# Designing a minibinder against a Dyella fibronectin type III-like protein

The target was a fibronectin type III-like domain-containing protein from Dyella.

Target sequence: MHVGPYRVERDVKPGRNKVVGTLSNVGHARVRTAKVSFRLFDANGRAVGRASDEVHNLKPGQTWKFHAFARGNVSRARLLKVETN

Starting binder: MTKEELKKIIEEAIKEYIKKAKEGYGSEEDFSFGGYSPSDARRFIIFKLKKNFPELKKAIEEAEEILEEKEAKEPPSIDYYYNEILEYFLKYLQ

Here is the predicted structure of the unmutated complex.
């Protein structure tokens, strides 16, 4: 699995954010479930939570655009893990 | 908006999303699909509801927020989002 560039997109409504990016299956087998997880930080660099999103049946060579929703005062996100089953 | 109209729009949105997910193509928020994602299914249904019922935009966005909170706590299915959206609008349209 390969995680592409990702960023925090802030909503016009305060406190609504999402981490947007891509997850690609660069292997040779279908992935039955993949979950991306992020740690979230405020503008002062303090950890303020987590966000995740998941996809099922991601075929070899396919790319999925994730939208991991997050609440609160989120400035940045850092990839924690990609879990596959 | 009648109960029948709401159900029809949601069912059509579900069918269209499933087709796009198999083809690896999505129409919402300029992203591509490579498989089935419950959160993408919810966003697609919400997009279709806003398109068909622009006068209900605020109520639809409130339902979206509720579903996003539930998604963060437990694994959803597309049938779960269908029932939650339907129940929400039945509550507020009586």
């Amino acid at each position: 699995m390969h995680v592409g560039p990702y960023r925090v997109e802030r909503d016009v409504k305060p406190g609504r954010n999402k981490v947007v990016g891509t997850l690609s299956n660069v292997g040779h087998a279908r992935v039955r479930t993949a979950k991306v997880s992020f740690r979230l930080f405020d503008a002062n660099g303090r950890a303020v939570g987590r966000a995740s999103d998941e996809v099922h049946n991601l075929k070899p060579g396919q790319t999925w655009k994730f939208h991991a929703f997050a609440r609160g005062n989120v400035s940045r996100a850092r990839l924690l893990k990609v879990e596959t089953n | 908006m009648t109960k029948e109209e709401l159900k029809k729009i949601i069912e059509e949105a579900i069918k269209e999303y499933i087709k796009k997910a198999k083809e690896g193509y999505g129409s919402e928020e300029d992203f591509s699909f490579g498989g089935y994602s419950p959160s993408d299914a919810r966003r697609f249904i919400i997009f279709k509801l806003k398109k068909n019922f622009p006068e209900l935009k605020k109520a639809i966005e409130e339902a979206e927020e509720i579903l996003e909170e539930k998604e963060a706590k437990e694994p959803p299915s597309i049938d779960y989002y269908y029932n939650e959206i339907l129940e929400y609008f039945l509550k507020y349209l009586q």

All structures and effects on binding described here came from computation rather than experiment.

## 1. E29->D, F33->I and Y36->F

Together, the binder changes E29->D, F33->I and Y36->F were predicted to destabilize the complex. Of these loop residues, only Y36 had touched the target consistently, lying against target H56 and sharing a backbone hydrogen bond with it. The new design could not be placed reliably on the target, so the cause was unclear. The starting binder remained the baseline, the best design so far.

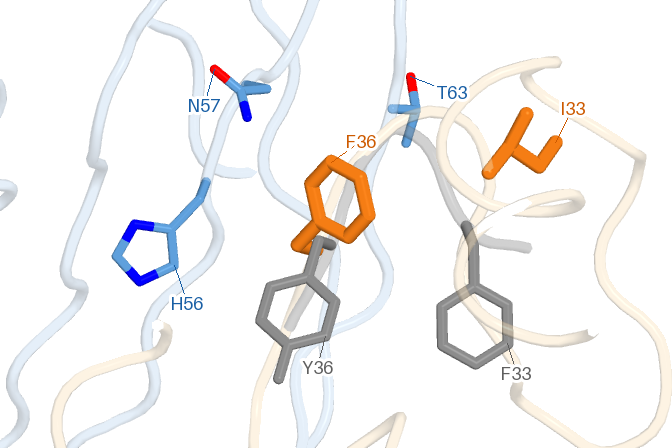
Binder changes Y36->F and F33->I, with old side chains in gray, new ones in orange, and target H56, N57 and T63 in blue. Here and below, any dashes link polar atoms that lie close in one sampled model; only those that persist from model to model count as bonds in the text.

## 2. E29->H, E69->D and P75->I

Combining E29->H, E69->D and P75->I was predicted to stabilize the complex greatly, and this design became the baseline. Binder loop residue P75 had made no lasting contact, whereas I75 rested against target D53 and E54. In helix 3, D69 gave up packing against target R71 but kept that salt bridge and added one to target R16. Position 29 stayed out of contact. The new isoleucine packing plausibly helped, though no change was tested alone.

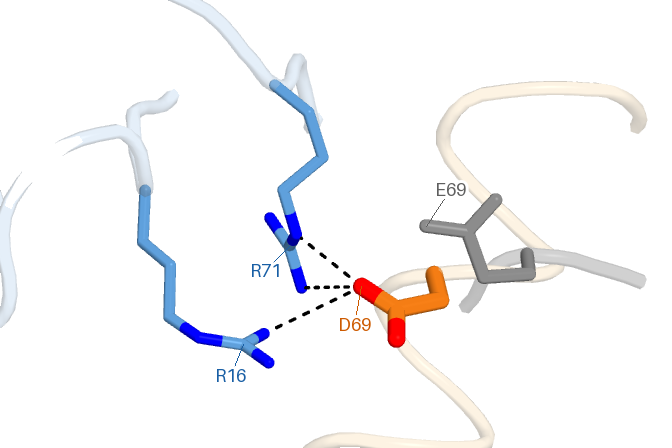
Binder change E69->D with target R16 and R71.

## 3. Y36->V and K73->E

The pair Y36->V and K73->E was predicted to stabilize the complex and was carried forward. Binder V36 lost the tyrosine's packing against target H56 but kept the backbone hydrogen bond, which needs no ring. In helix 3, K73 had lacked a steady partner, while E73 formed a salt bridge with target R71 and binder D69 lost its own. Reversing a positive charge near an arginine may explain the gain, although valine could also have contributed.

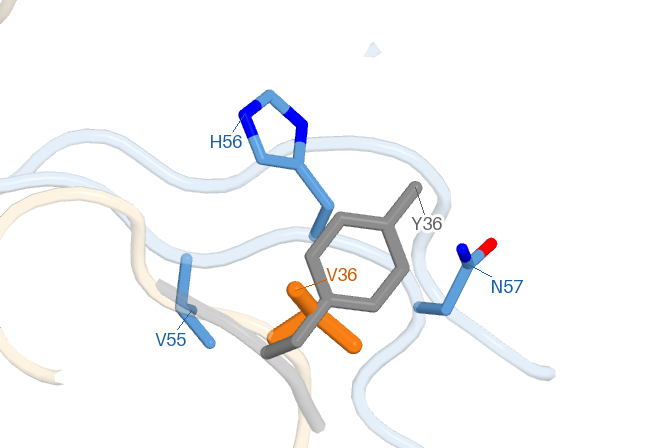
Binder change Y36->V with target V55, H56 and N57.

## 4. Y25->H

Y25->H left the predicted stability about the same, and the baseline was kept. Neither ring made a lasting contact from this binder loop position, so the exchange probably had little interface to affect.

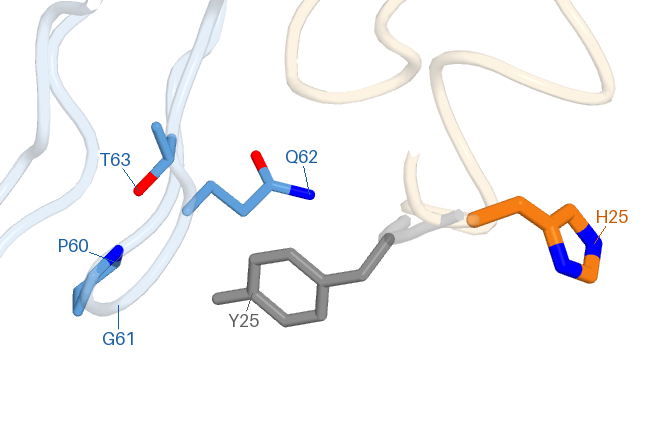
Binder change Y25->H with target P60, G61, Q62 and T63.

## 5. A72->S

A72->S was predicted neither to stabilize nor to destabilize the complex appreciably, and was not adopted. Both small side chains sat against target F69 from binder helix 3. The serine hydroxyl found no hydrogen-bond partner on the target and apparently added nothing.

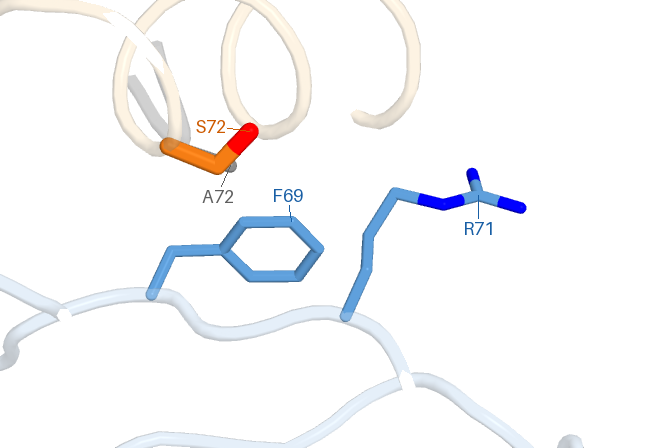
Binder change A72->S with target F69 and R71.

## 6. S39->N and E68->F

A large destabilization was predicted for S39->N with E68->F, so both were dropped. In binder helix 2, N39 kept serine's hydrogen bond to target D53 and also pressed against it. In helix 3, F68 lay against target R16, F69 and A70 but could not form glutamate's salt bridge to R16. Losing that charge pair, or crowding at position 39, may have outweighed the added packing.

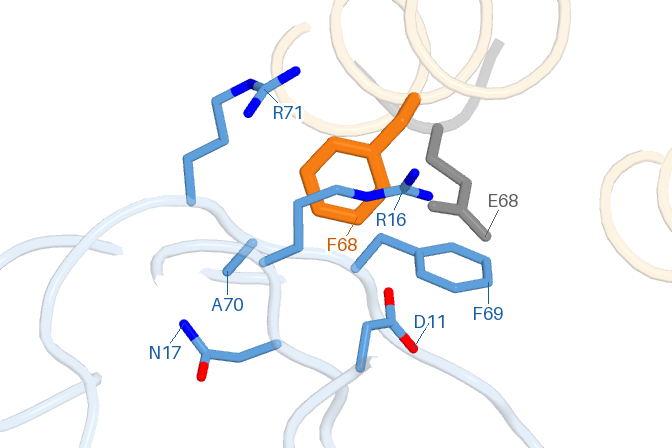
Binder change E68->F with target R16, F69, A70 and their neighbours.

## 7. G35->A, D69->E and A72->S

G35->A, D69->E and A72->S were together predicted to destabilize the complex, and the baseline stood. Binder loop residue G35 had only grazed the target, while A35 leaned on target L58, and binder K22 lost its backbone hydrogen bond to target K59. Binder E69 kept the salt bridge to target R16 and also reached R71. Since A72->S alone had been neutral, the cost more likely arose at 35 or 69, perhaps because the added methyl group shifted the loop.

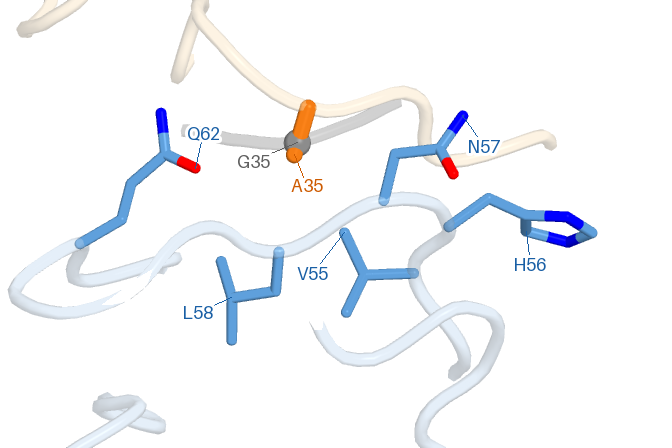
Binder change G35->A with target V55, H56, N57, L58 and Q62.

## 8. D40->L, E73->Q and I75->H

The changes D40->L, E73->Q and I75->H were predicted to destabilize the complex severely and were discarded. In the baseline, binder D40 had hydrogen-bonded to target W64, E73 had paired with target R71, and I75 had covered target D53 and E54. Leucine's side chain cannot hydrogen-bond, glutamine has no charge, and histidine is more polar than isoleucine. Any of these could have mattered, but no trustworthy arrangement of the complex emerged to show which.

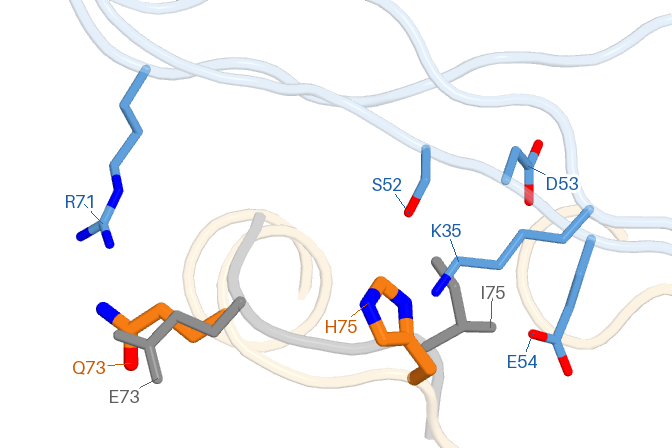
Binder changes I75->H and E73->Q, laid onto the earlier design's pose, with target K35, S52, D53, E54 and R71.

## 9. D40->E

On its own, D40->E was predicted to stabilize the complex, giving a new baseline. In binder helix 2, D40 had hydrogen-bonded to target W64 but sat close to the negative charge of target D53. The longer E40 did neither and only brushed target K65. Meanwhile, binder S32 settled against target W64 and K65, and binder R43 gained a hydrogen bond to target H67. The benefit probably came from relieved repulsion and better-seated neighbours.

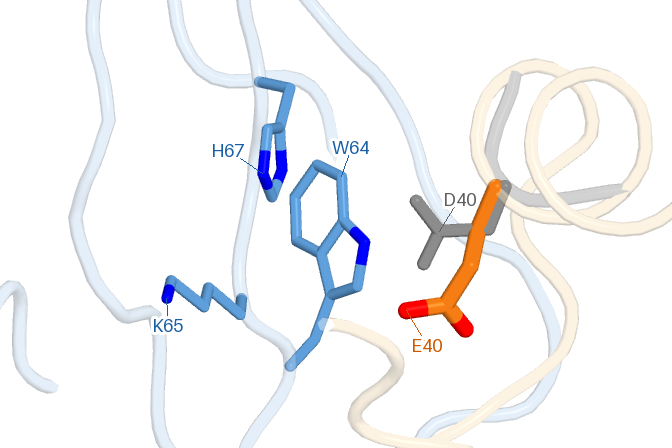
Binder change D40->E with target W64, K65 and H67.

## 10. E65->P

E65->P was predicted to destabilize the complex strongly and was rejected. From binder helix 3, E65 had stretched along target K13 and R16 and formed a salt bridge with K13. Proline kept the packing and backbone hydrogen bond with R16 but lost K13 entirely. It also lacks the amide hydrogen used in helical hydrogen bonding, so it may have strained the helix.

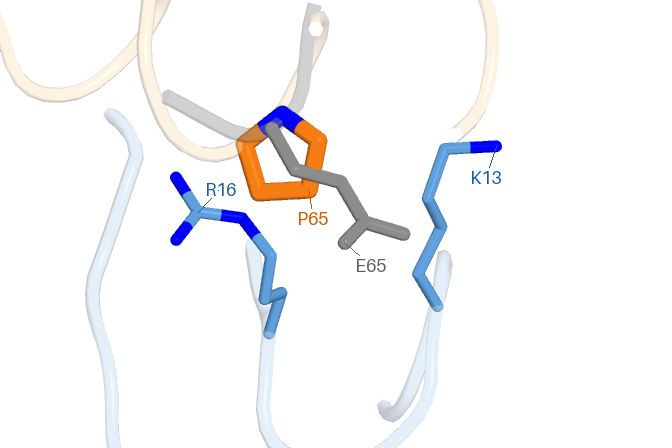
Binder change E65->P with target K13 and R16.

## 11. D30->E

With D30->E, predicted stability was essentially unchanged, so D30 stayed. This binder loop aspartate had formed a salt bridge with target K65 and a hydrogen bond with target H67, whereas glutamate only skimmed both. Those bonds may have been worth little overall, as is common when water competes for polar groups.

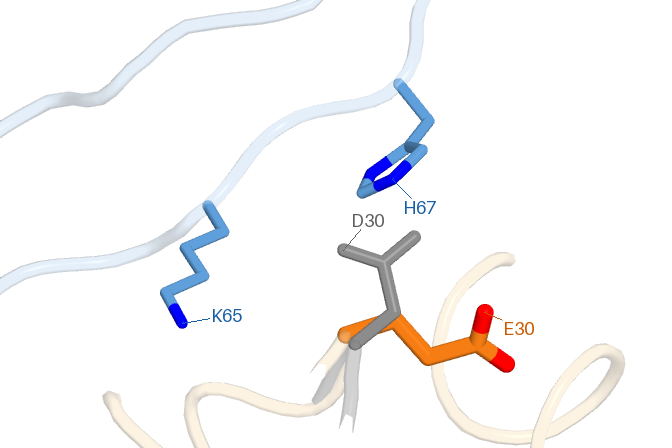
Binder change D30->E with target K65 and H67.

## 12. S37->R, P38->V and E68->I

Introducing S37->R, P38->V and E68->I was predicted to destabilize the complex greatly, and none was kept. Binder loop residue S37 had nestled against target V55 and W64 while hydrogen-bonding to the backbone of target E54. Binder P38, in helix 2, had touched target H56, and E68 had engaged target R16 and F69. The new design had no dependable placement. Arginine may have been too bulky for serine's site, but its effect could not be separated from the others.

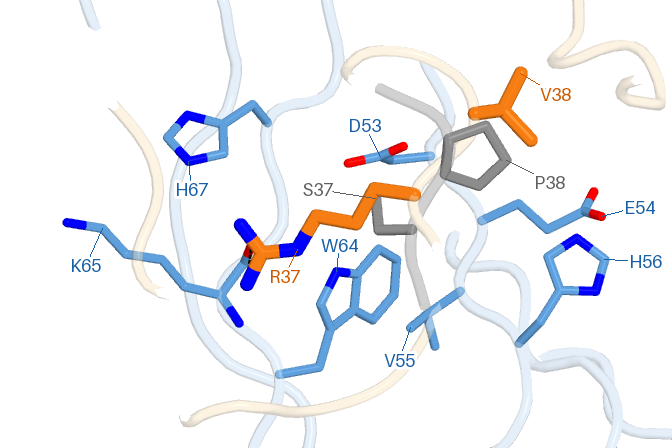
Binder changes S37->R and P38->V with target E54, V55, H56, W64 and their neighbours.

## 13. G35->S, E65->Q and I75->L

The prediction for G35->S, E65->Q and I75->L was a large destabilization, leaving the baseline in place. Binder S35 touched the target as lightly as glycine had. Q65 still lay against target R16 but lost its backbone hydrogen bond there and all contact with target K13. L75 spread beyond target D53 and E54 to K35 and S52. Binder K22 and S32 also lost contacts, suggesting that these modest substitutions together disturbed the wider fit.

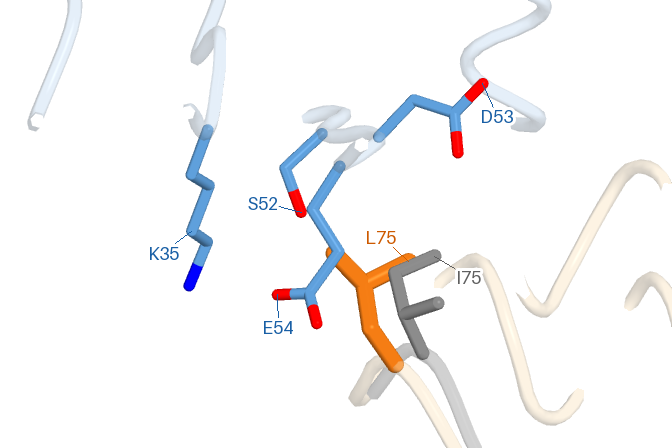
Binder change I75->L with target K35, S52, D53 and E54.

## 14. E65->D and E68->Y

Pairing E65->D with E68->Y in binder helix 3 was predicted to destabilize the complex sharply, and the design was set aside. The shorter D65 kept the salt bridge to target K13 but no longer lay along K13 or R16. Y68 contacted target R16 and F69 and hydrogen-bonded to the target backbone at N17 and A70, while losing the R16 salt bridge. Either reduced reach at 65 or a bulky, uncharged ring at 68 could have been responsible.

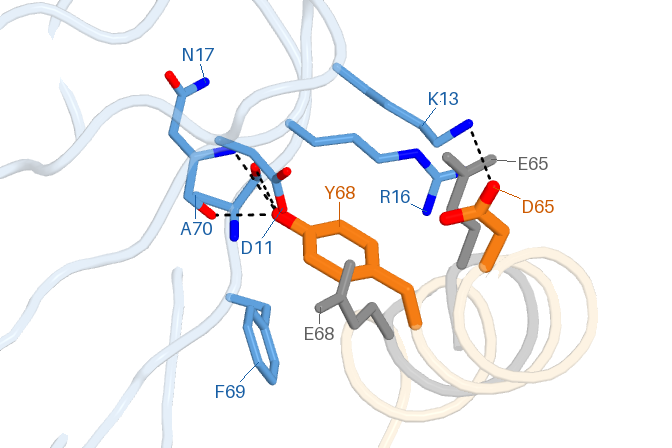
Binder changes E68->Y and E65->D with target K13, R16, N17, F69 and A70.

## 15. E65->M

E65->M was predicted to leave the complex about as stable as the baseline, which was retained. Methionine lost the salt bridge to target K13 and the backbone hydrogen bond to target R16, yet still lay along both residues, as proline, glutamine and aspartate had not. This suggested that packing mattered more than charge at position 65. Binder E64 and E68 also formed salt bridges to target K13, with E68 leaving R16, which may have compensated.

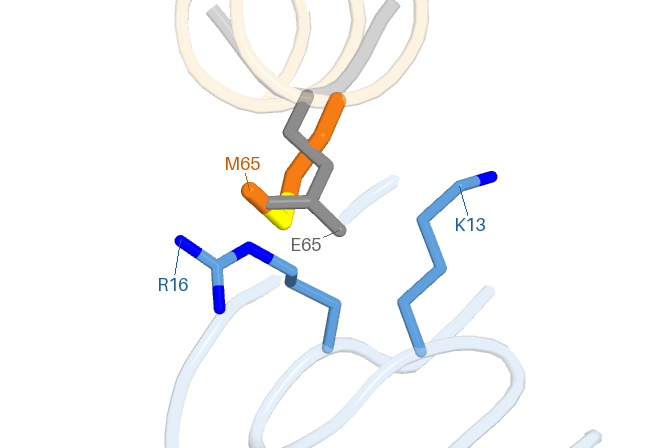
Binder change E65->M with target K13 and R16.

## 16. K22->E and I75->K

K22->E with I75->K was predicted to destabilize the complex heavily, and neither was carried forward. In binder helix 1, position 22 kept its backbone hydrogen bond to target K59 despite the charge reversal. Binder K75 lost isoleucine's packing against target D53 and E54, formed no salt bridge with either, and merely grazed target S52. The contacts pointed toward position 75, without excluding a cost at 22.

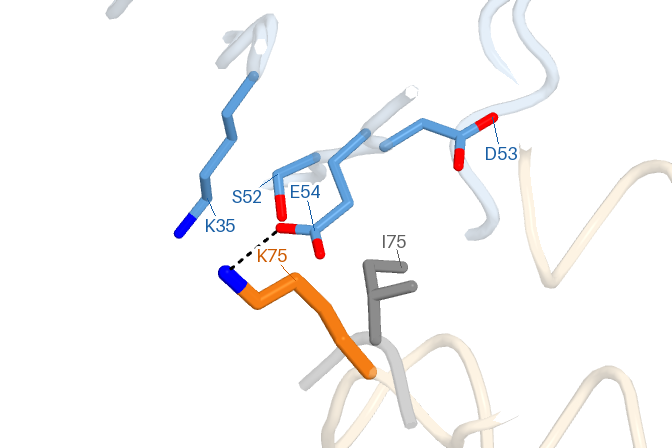
Binder change I75->K with target K35, S52, D53 and E54.

## 17. I75->D

The single change I75->D was predicted to destabilize the complex greatly, so isoleucine stayed. Aspartate gained a salt bridge to target K35 but gave up the packing against target D53 and E54 and brought a negative charge close to E54. Lost packing and repulsion apparently outweighed the new ion pair.

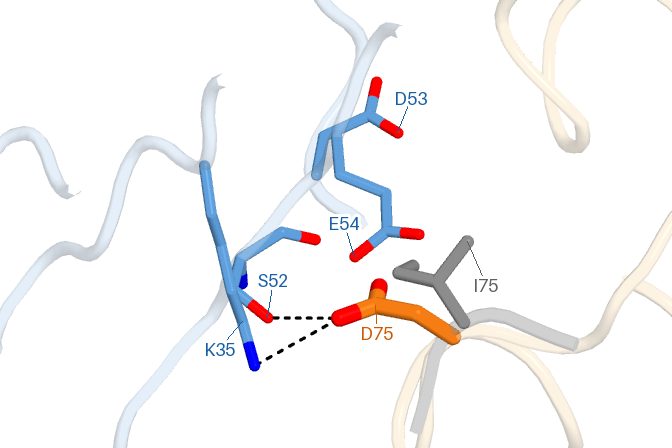
Binder change I75->D with target K35, S52, D53 and E54.

## 18. G35->P

For G35->P, a strong destabilization was predicted, and the change was rejected. Where glycine had made only glancing contact, proline pressed against target V55, L58 and Q62, and it also reached W64. However, binder K22 lost its hydrogen bond to target K59, and binder S32 lost its packing against target W64 and its hydrogen bond to the K65 backbone. The loop probably needed glycine's small size or flexibility, consistent with the designs containing alanine or serine here.

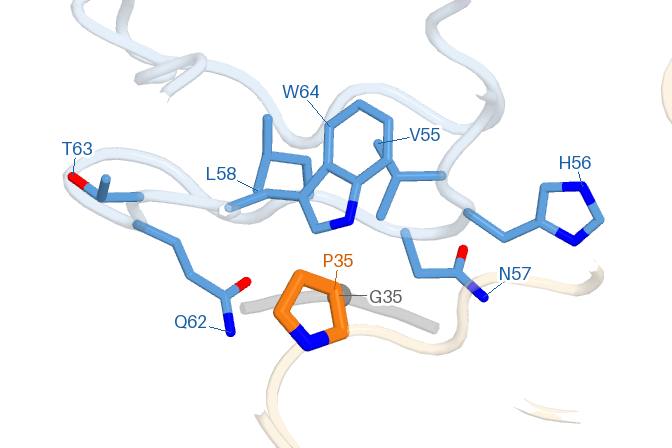
Binder change G35->P with target V55, L58, Q62, W64 and their neighbours.

## The best design

Design 9 was the best overall, with a confidently modelled interface and a complex predicted to be far more stable than the starting one. It carried E29->H, Y36->V, D40->E, E69->D, K73->E and P75->I.

Final binder: MTKEELKKIIEEAIKEYIKKAKEGYGSEHDFSFGGVSPSEARRFIIFKLKKNFPELKKAIEEAEEILEDKEAEEIPSIDYYYNEILEYFLKYLQ

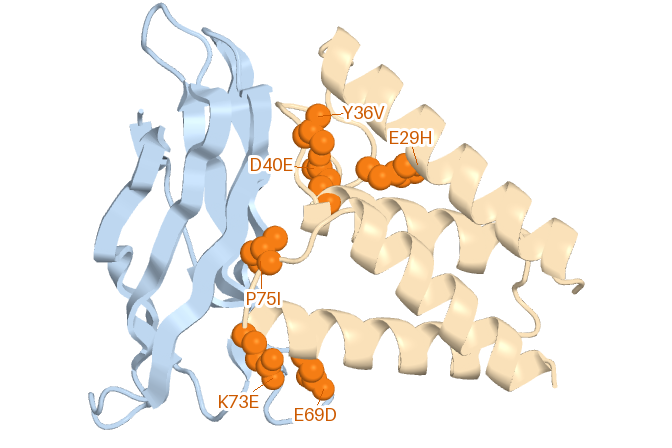
The final complex, with the target in pale blue, the binder in pale orange, and side chains that differ from the start as orange spheres.

## What this target wants from a binder

Along the target strands carrying D53 to H56 and W64 to H67, the predictions favored a closely fitting binder loop and helix. These had glycine at 35, a backbone hydrogen bond from 36, small serines at 32, 37 and 39, proline at 38 and arginine at 43, although of these only glycine was tested alone. At binder position 40, glutamate was preferred to aspartate, probably because it kept its charge away from target D53.

Facing target K13, R16 and R71, the predictions favored an acidic helix 3, with binder E68 and D69 forming salt bridges and a small residue at 72 against target F69. Binder position 65 suited a long side chain, glutamate or methionine, lying along both target K13 and R16. At binder position 75, isoleucine against target D53 and E54 fared best.

The predictions argued against proline at binder positions 35 and 65 and aspartate at 75. Less directly, through combined changes, they disfavored other replacements for G35 and I75, arginine at 37, and aromatic or hydrophobic residues at 68. Extra local contact was a poor guide to predicted stability when existing interactions were lost in exchange.